# Designing a minibinder for a helix-turn-helix DNA binding domain protein

This site on a helix-turn-helix DNA binding domain protein poses a mixed chemical problem. An exposed strand edge offers backbone hydrogen bonds, while the helices beside it present hydrophobic side chains bordered by charged ones. A binder has to cover the nonpolar surface without stranding the polar groups around it.

Target sequence: MSNYVRLYPWTLKHAAVLELTPRARLAYIELLADVATHPQDHVTEKWLHRLIRKDHREALLAAGLIVRNTDGTYTVVQPSGMYAPLRTPETAAG

Starting minibinder, 71 residues: SSRNFAIIFPNPEGPMSKEEVKENLRELFRSLIKDSKDDPDFRKELRELDKEQIEMADKNFEEYLKFMEEQ

Predicted complex (target, then binder):
């Protein structure tokens, strides 16, 4: 049985993603694939540090593609449209 | 992780055709390869991933349609 990652057609055309280095973009796709194997859209800090090297994590944070939650976990964000601003998890946790 | 994954493209109008899936995969990897001119080892990795994803789309397309129809 294959693991499927849902990638919106606009995600890799979004400005936030295009500003990443190509290696960081692939790391983002791989993180999305990892999250897809879980019922939740967030990861622990320990798991994130294990999967994604430091420079890529920092780039993803700066771009708003991962967001640190108040409990220390991280939410992985995929843009809701080509030009949509990235949503923060604060409104979801609300 | 060494687990394989298959990229799928959600579409509000329904599941994409096999050719649409393959063209989206080609565009994705073409863009990454274009932007990686100074990283030949990564370009090689991307060509291999592109080939793998295209092959999975060809081989597993009916499984993909079944998955999309069920959810």

All structures and outcomes here are a prediction model's estimates, plausible perhaps, but never measured.

At the start, the binder's strand pairs with the target's from N3 to L7. Binder F5 lies between that strand and target I29, E30 and A33. Binder L32, S36, F42 and L49 cover the patch around target P22 and L26, while binder E27, D35 and D39 form salt bridges with target K13, R25 and R23, respectively. Every mutation is in the binder, and each candidate is built on and compared with the best design so far.

## A6L + E63A

A6L + E63A leaves predicted affinity about level and is not kept. Leucine retains alanine's backbone hydrogen bonds to target N3 and V5, which need no particular side chain, and its contact with target Y4. Binder position 63 only grazes Y4 either way.

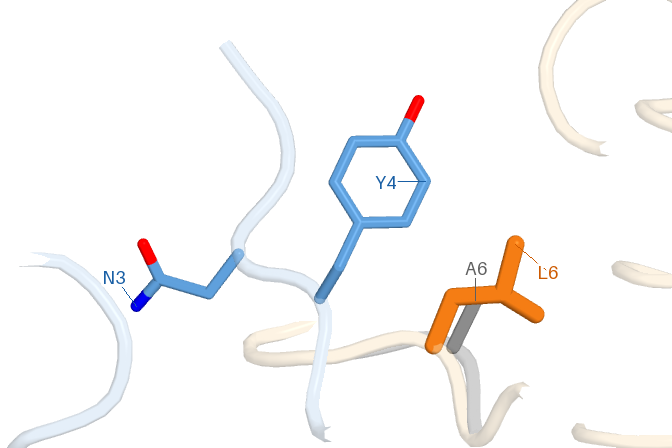
A6L beside target N3 and Y4, with the old side chain gray, the new one orange and target residues blue. Only one of the repeated predictions is pictured each time, with dashes for its possible hydrogen bonds; the text follows the consensus of the predictions, so the two can differ.

## L32I + F42Y

L32I + F42Y is a large predicted loss. Binder L32 originally rests on target P22 and R25, and binder F42 on target P22, R23 and L26. The model cannot place this candidate reliably. Altered branching or an added hydroxyl may disturb the fit around P22, but the two effects cannot be separated.

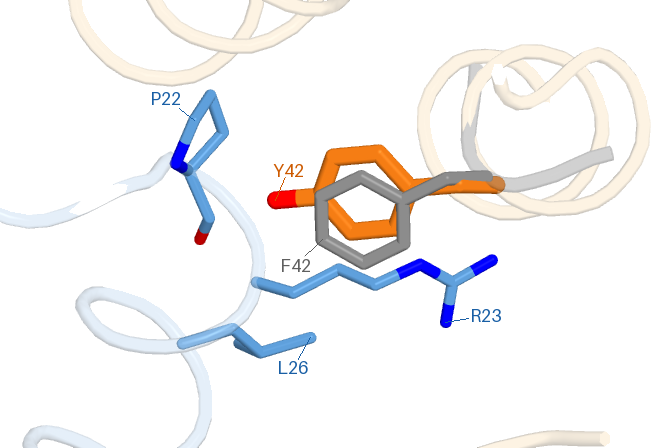
F42Y laid onto the earlier pose, with target P22, R23 and L26.

## M16V + F42V

M16V + F42V comes out behind in the prediction. Binder V42 still reaches target P22, R23 and L26, while V16 gives up a faint contact with target P9. The binder shifts, and its strand loses a backbone pairing from A6 to target N3 while gaining one from N4 to target V5. Valine may be too small to preserve the original seating.

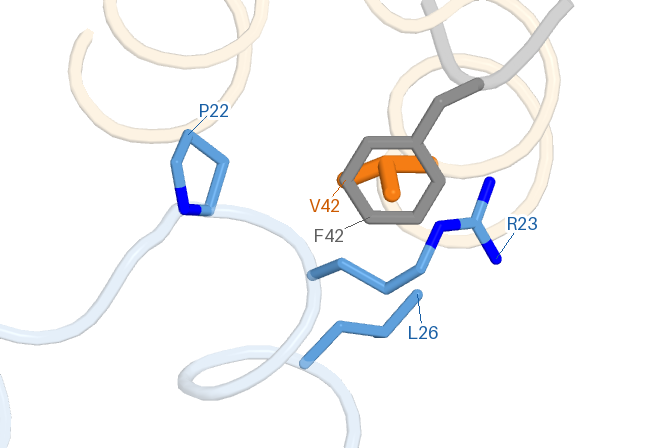
F42V with target P22, R23 and L26.

## I8L + E63L

The model finds little difference with I8L + E63L, so the starting design stays. Binder L8 keeps the backbone bonds to target V5 and L7 and the contact with Y4, but leaves target R6, which binder F67 now meets. Binder L63 lies against Y4 more fully than glutamate does, without evident benefit.

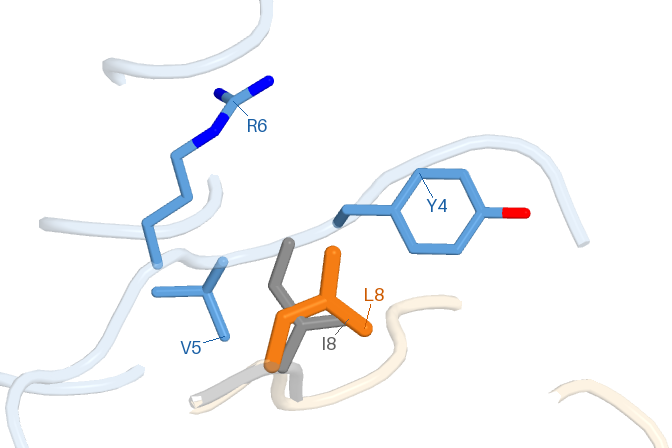
I8L with target Y4, V5 and R6.

## S36L + N60Y

S36L + N60Y is far less likely to bind, by the model. In the starting design, the small binder S36 sits against target P22, and binder N60 has no lasting target contact. No dependable arrangement emerges for the candidate. Leucine may crowd the proline, though the new tyrosine could also contribute.

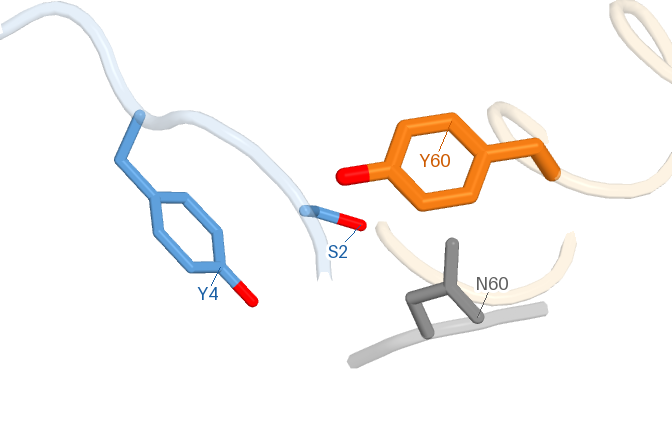
N60Y laid onto the earlier pose, with target S2 and Y4.

## F9W + L32D

F9W + L32D underperforms in silico. Binder position 9 trades target L7 for P9, and binder D32 still touches target P22 but replaces packing against R25 with a salt bridge. The pose moves, bringing binder E45 near the like charge of target E30. The new ion pair apparently cannot offset these disturbances.

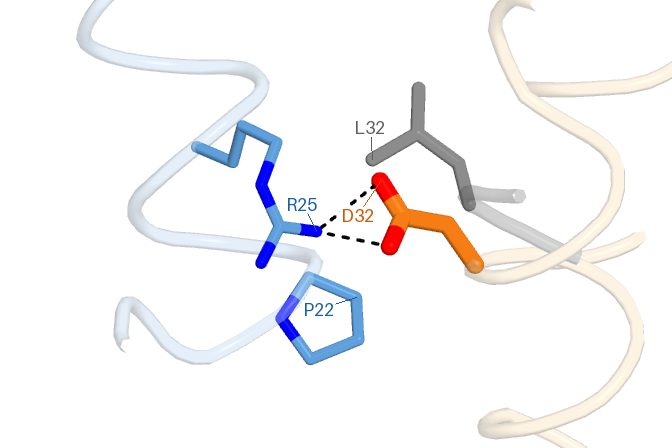
L32D with target P22 and R25.

## R3M + I8R

Predicted affinity is lower with R3M + I8R. Binder M3 gains a contact with target A33, but position 8 loses its contact with target Y4 and its backbone bonds to V5 and L7. The new arginine lies close to target R6, so repulsion is a plausible reason for the disrupted strand pairing.

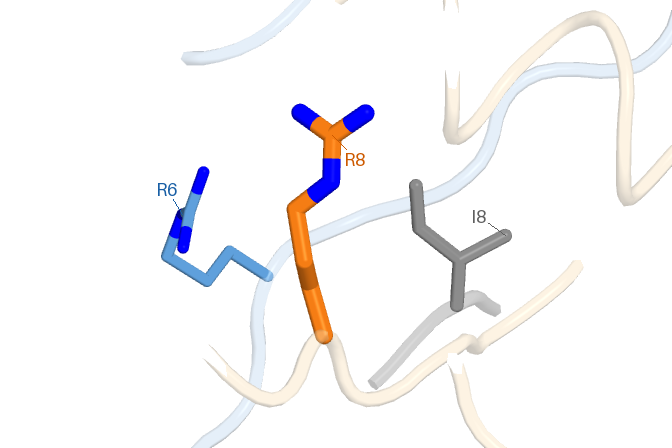
I8R with target R6, the old binder laid onto the new pose.

## F42W + E63V

F42W + E63V falls far behind in the prediction. The phenylalanine's fit against target P22, R23 and L26 gives way to a complex too uncertain to interpret. Since the peripheral binder position 63 accepts alanine and leucine in earlier candidates, the bulky indole is the likelier cause.

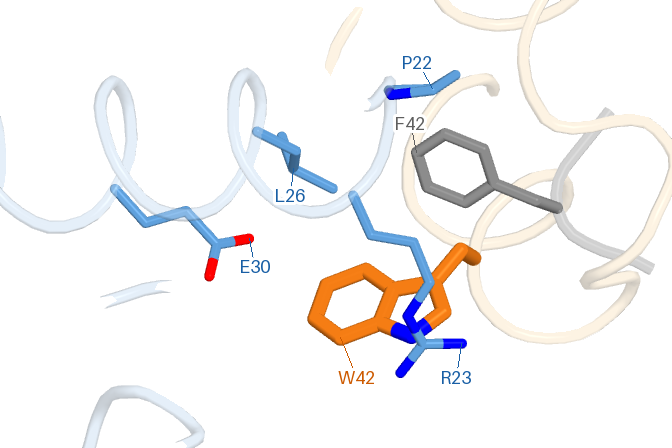
F42W with target P22, R23, L26 and E30.

## M16L + S36L

M16L + S36L brings a steep predicted loss. Beforehand, binder M16 only brushes target P9 and binder S36 meets target P22; afterward, the model finds no convincing placement. Both candidates containing S36L fare this way with different companion mutations, which suggests little spare room beside P22.

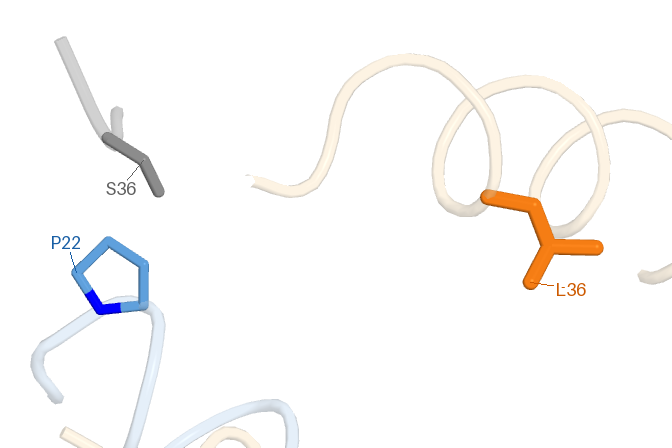
S36L laid onto the earlier pose, with target P22.

## L49M + E55S

L49M + E55S is roughly a tie in silico and is not carried forward. Flexible, nonpolar methionine takes over leucine's contact with target L26, and binder position 55 stays off the interface. Added contacts from binder F9 to target P9 and binder F67 to target R6 bring no clear advantage.

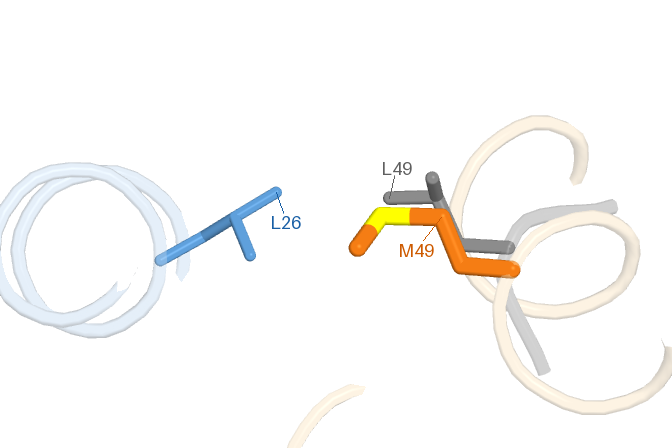
L49M with target L26.

## P10E + Y64F

P10E + Y64F gives a predicted gain and becomes the best design so far. Binder P10 rests on target R6, L7 and Y8, but proline has neither a charge nor a backbone NH. Glutamate keeps the R6 and Y8 contacts, forms a salt bridge with R6 and extends the backbone pairing at L7.

Binder F64 settles against target Y4 and R6, where tyrosine only skims Y4. Binder F9 also gains target Y8 and P9, although binder I8 leaves R6. Either mutation could contribute, and both are carried forward.

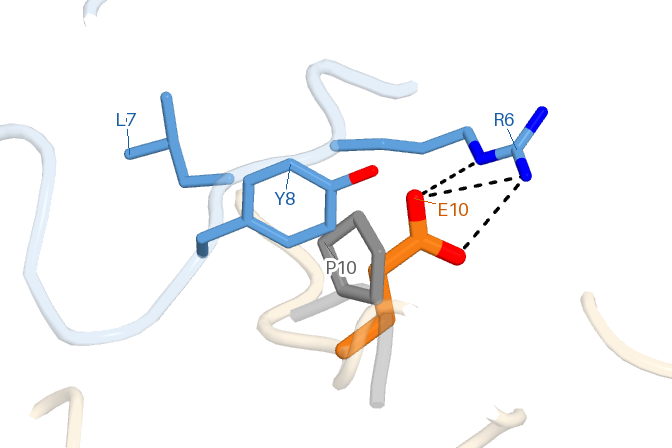
P10E with target R6, L7 and Y8.

## I8H + L49S

With I8H + L49S, predicted affinity is much lower. Binder I8 normally covers target Y4 from within the paired strand, and binder L49 covers target L26. The candidate has no trustworthy pose, but making both side chains more polar probably weakens two separate hydrophobic contacts at once.

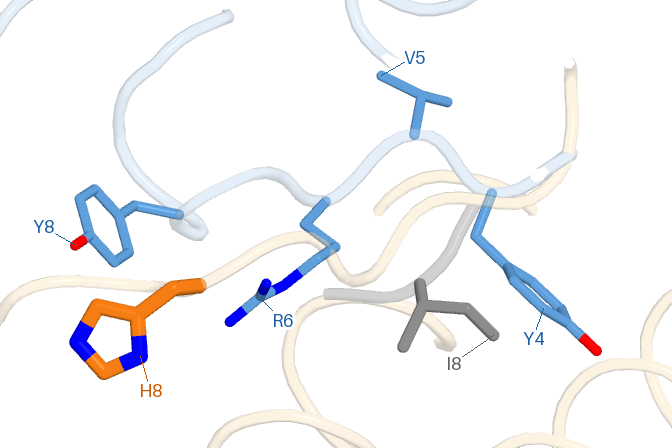
I8H laid onto the earlier pose, with target Y4, V5, R6 and Y8.

## D39S + E63D

D39S + E63D underperforms by a wide margin in silico. Neutral serine loses the salt bridge to target R23, while binder position 63 remains at the fringe of target Y4. The binder shifts, and its E10 and F64 no longer pack against target R6. The lost bridge may help orient the whole interface.

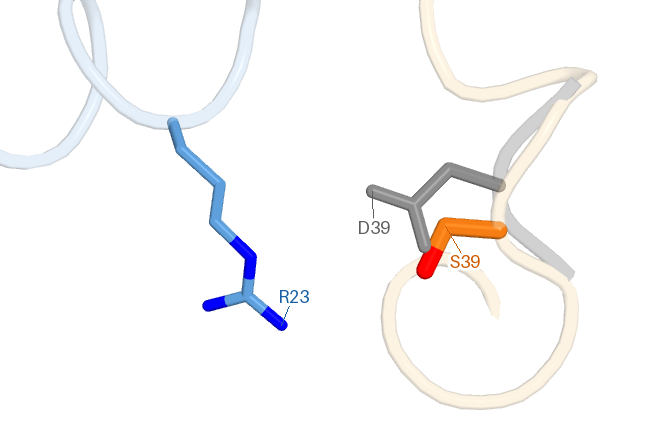
D39S with target R23.

## F5L + E63D

F5L + E63D comes out about even in the prediction and is not adopted. Of target N3, V5, I29, E30 and A33, all touched by phenylalanine, leucine keeps only I29. Binder D63, F64 and F67 lose contact with target Y4. The contacts do not explain why this costs so little, but tolerance of E63D here points toward D39S in the preceding loss.

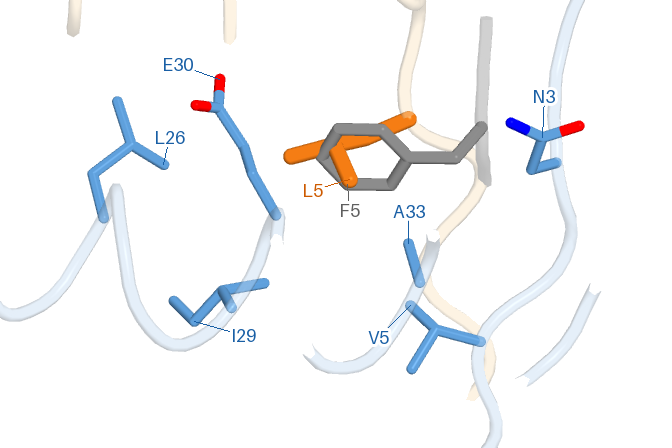
F5L with target N3, V5, L26, I29, E30 and A33.

## E10P + D58E

By the model, E10P + D58E is less likely to bind. Restoring proline removes the salt bridge to target R6 and this position's backbone bond to target L7, and binder F9 loses target Y8 and P9. Binder position 58 has no stable target contact in either form, so the result supports a contribution from E10 itself.

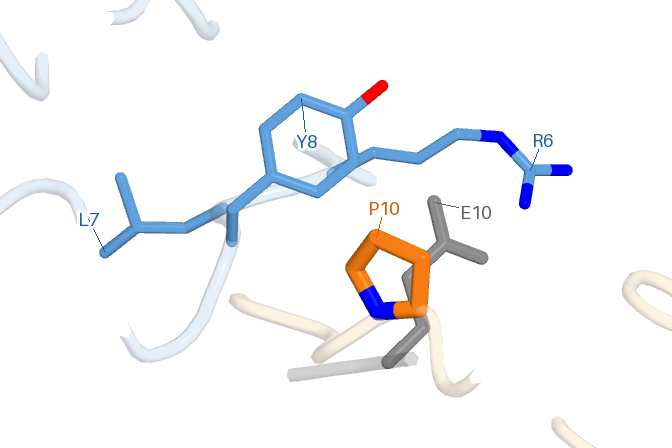
E10P with target R6, L7 and Y8.

## E45A + F67L

Predicted affinity holds about steady with E45A + F67L, and neither mutation is kept. Alanine removes a marginal contact with target R23, and leucine scarcely reaches target Y4, where phenylalanine lies against the ring. Neither original contact appears essential in this design.

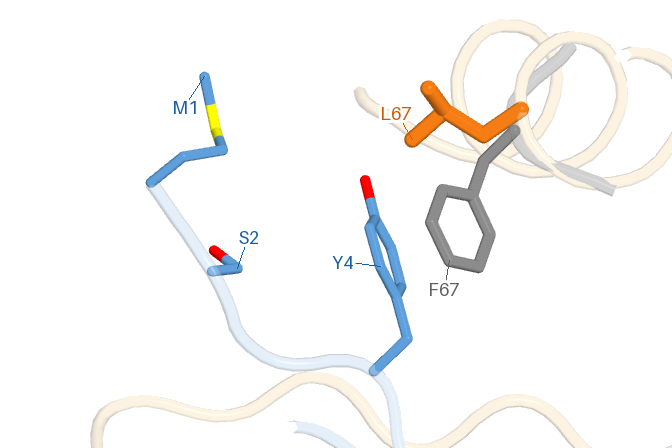
F67L with target M1, S2 and Y4.

## F5Y + V21Q

F5Y + V21Q outperforms the best design so far in silico, and both mutations are kept. Tyrosine stays against target N3, E30 and A33, gives up V5 and I29, and adds a hydrogen bond to E30. Binder R3 now meets E30 too, while binder F9 leaves target Y8 and binder F64 leaves target R6.

A ring tipped with a hydroxyl plausibly suits this partly acidic surface. Binder position 21 has no persistent target contact before or after, though an indirect effect of V21Q cannot be excluded.

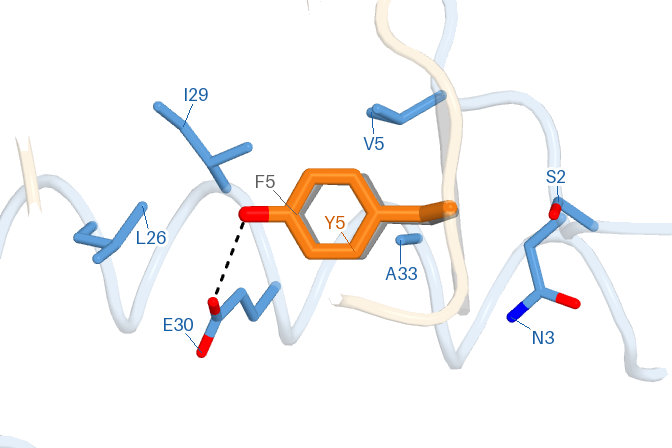
F5Y with target residues including N3, V5, I29, E30 and A33.

## P10E + Y64F + F5Y + V21Q

The best design overall carries these four mutations and comes out far ahead of the start in the prediction, with a confidently modelled interface.

Final sequence: SSRNYAIIFENPEGPMSKEEQKENLRELFRSLIKDSKDDPDFRKELRELDKEQIEMADKNFEEFLKFMEEQ

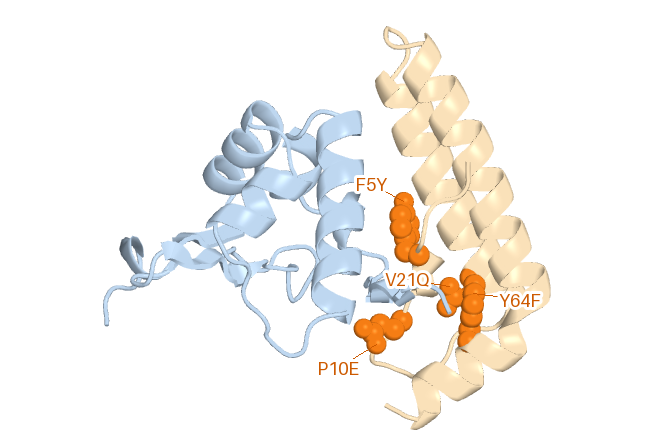
The final complex, with the target pale blue, the binder pale orange and side chains that differ from the start as orange spheres.

## What this target wants from a binder

The predictions favor a binder strand paired with target N3 through L7, using the backbone at binder positions 4, 6, 8 and 10. Position 6 accepts alanine or leucine, and position 8 suits isoleucine or leucine against target Y4. Polar partners are favored at either end: tyrosine at binder position 5 for target E30, and glutamate at position 10 for target R6. Candidates with arginine or histidine at position 8, or a return to proline at 10, fall behind.

On the helical patch, the predictions favor a close fit around target P22 and L26. That means leucine at binder position 32, a small residue such as serine at 36, phenylalanine at 42, and leucine or methionine at 49. Aspartate at binder position 39 appears important opposite target R23; the bridges from binder E27 and D35 persist but are untested. Binder positions 63 and 67 seem more forgiving.

Because mutations come in pairs, these preferences remain inferences. The changes the model most discourages on this patch are added bulk at binder position 36, a larger or smaller side chain at 42, polar replacements at 32 or 49, and loss of the acid at 39.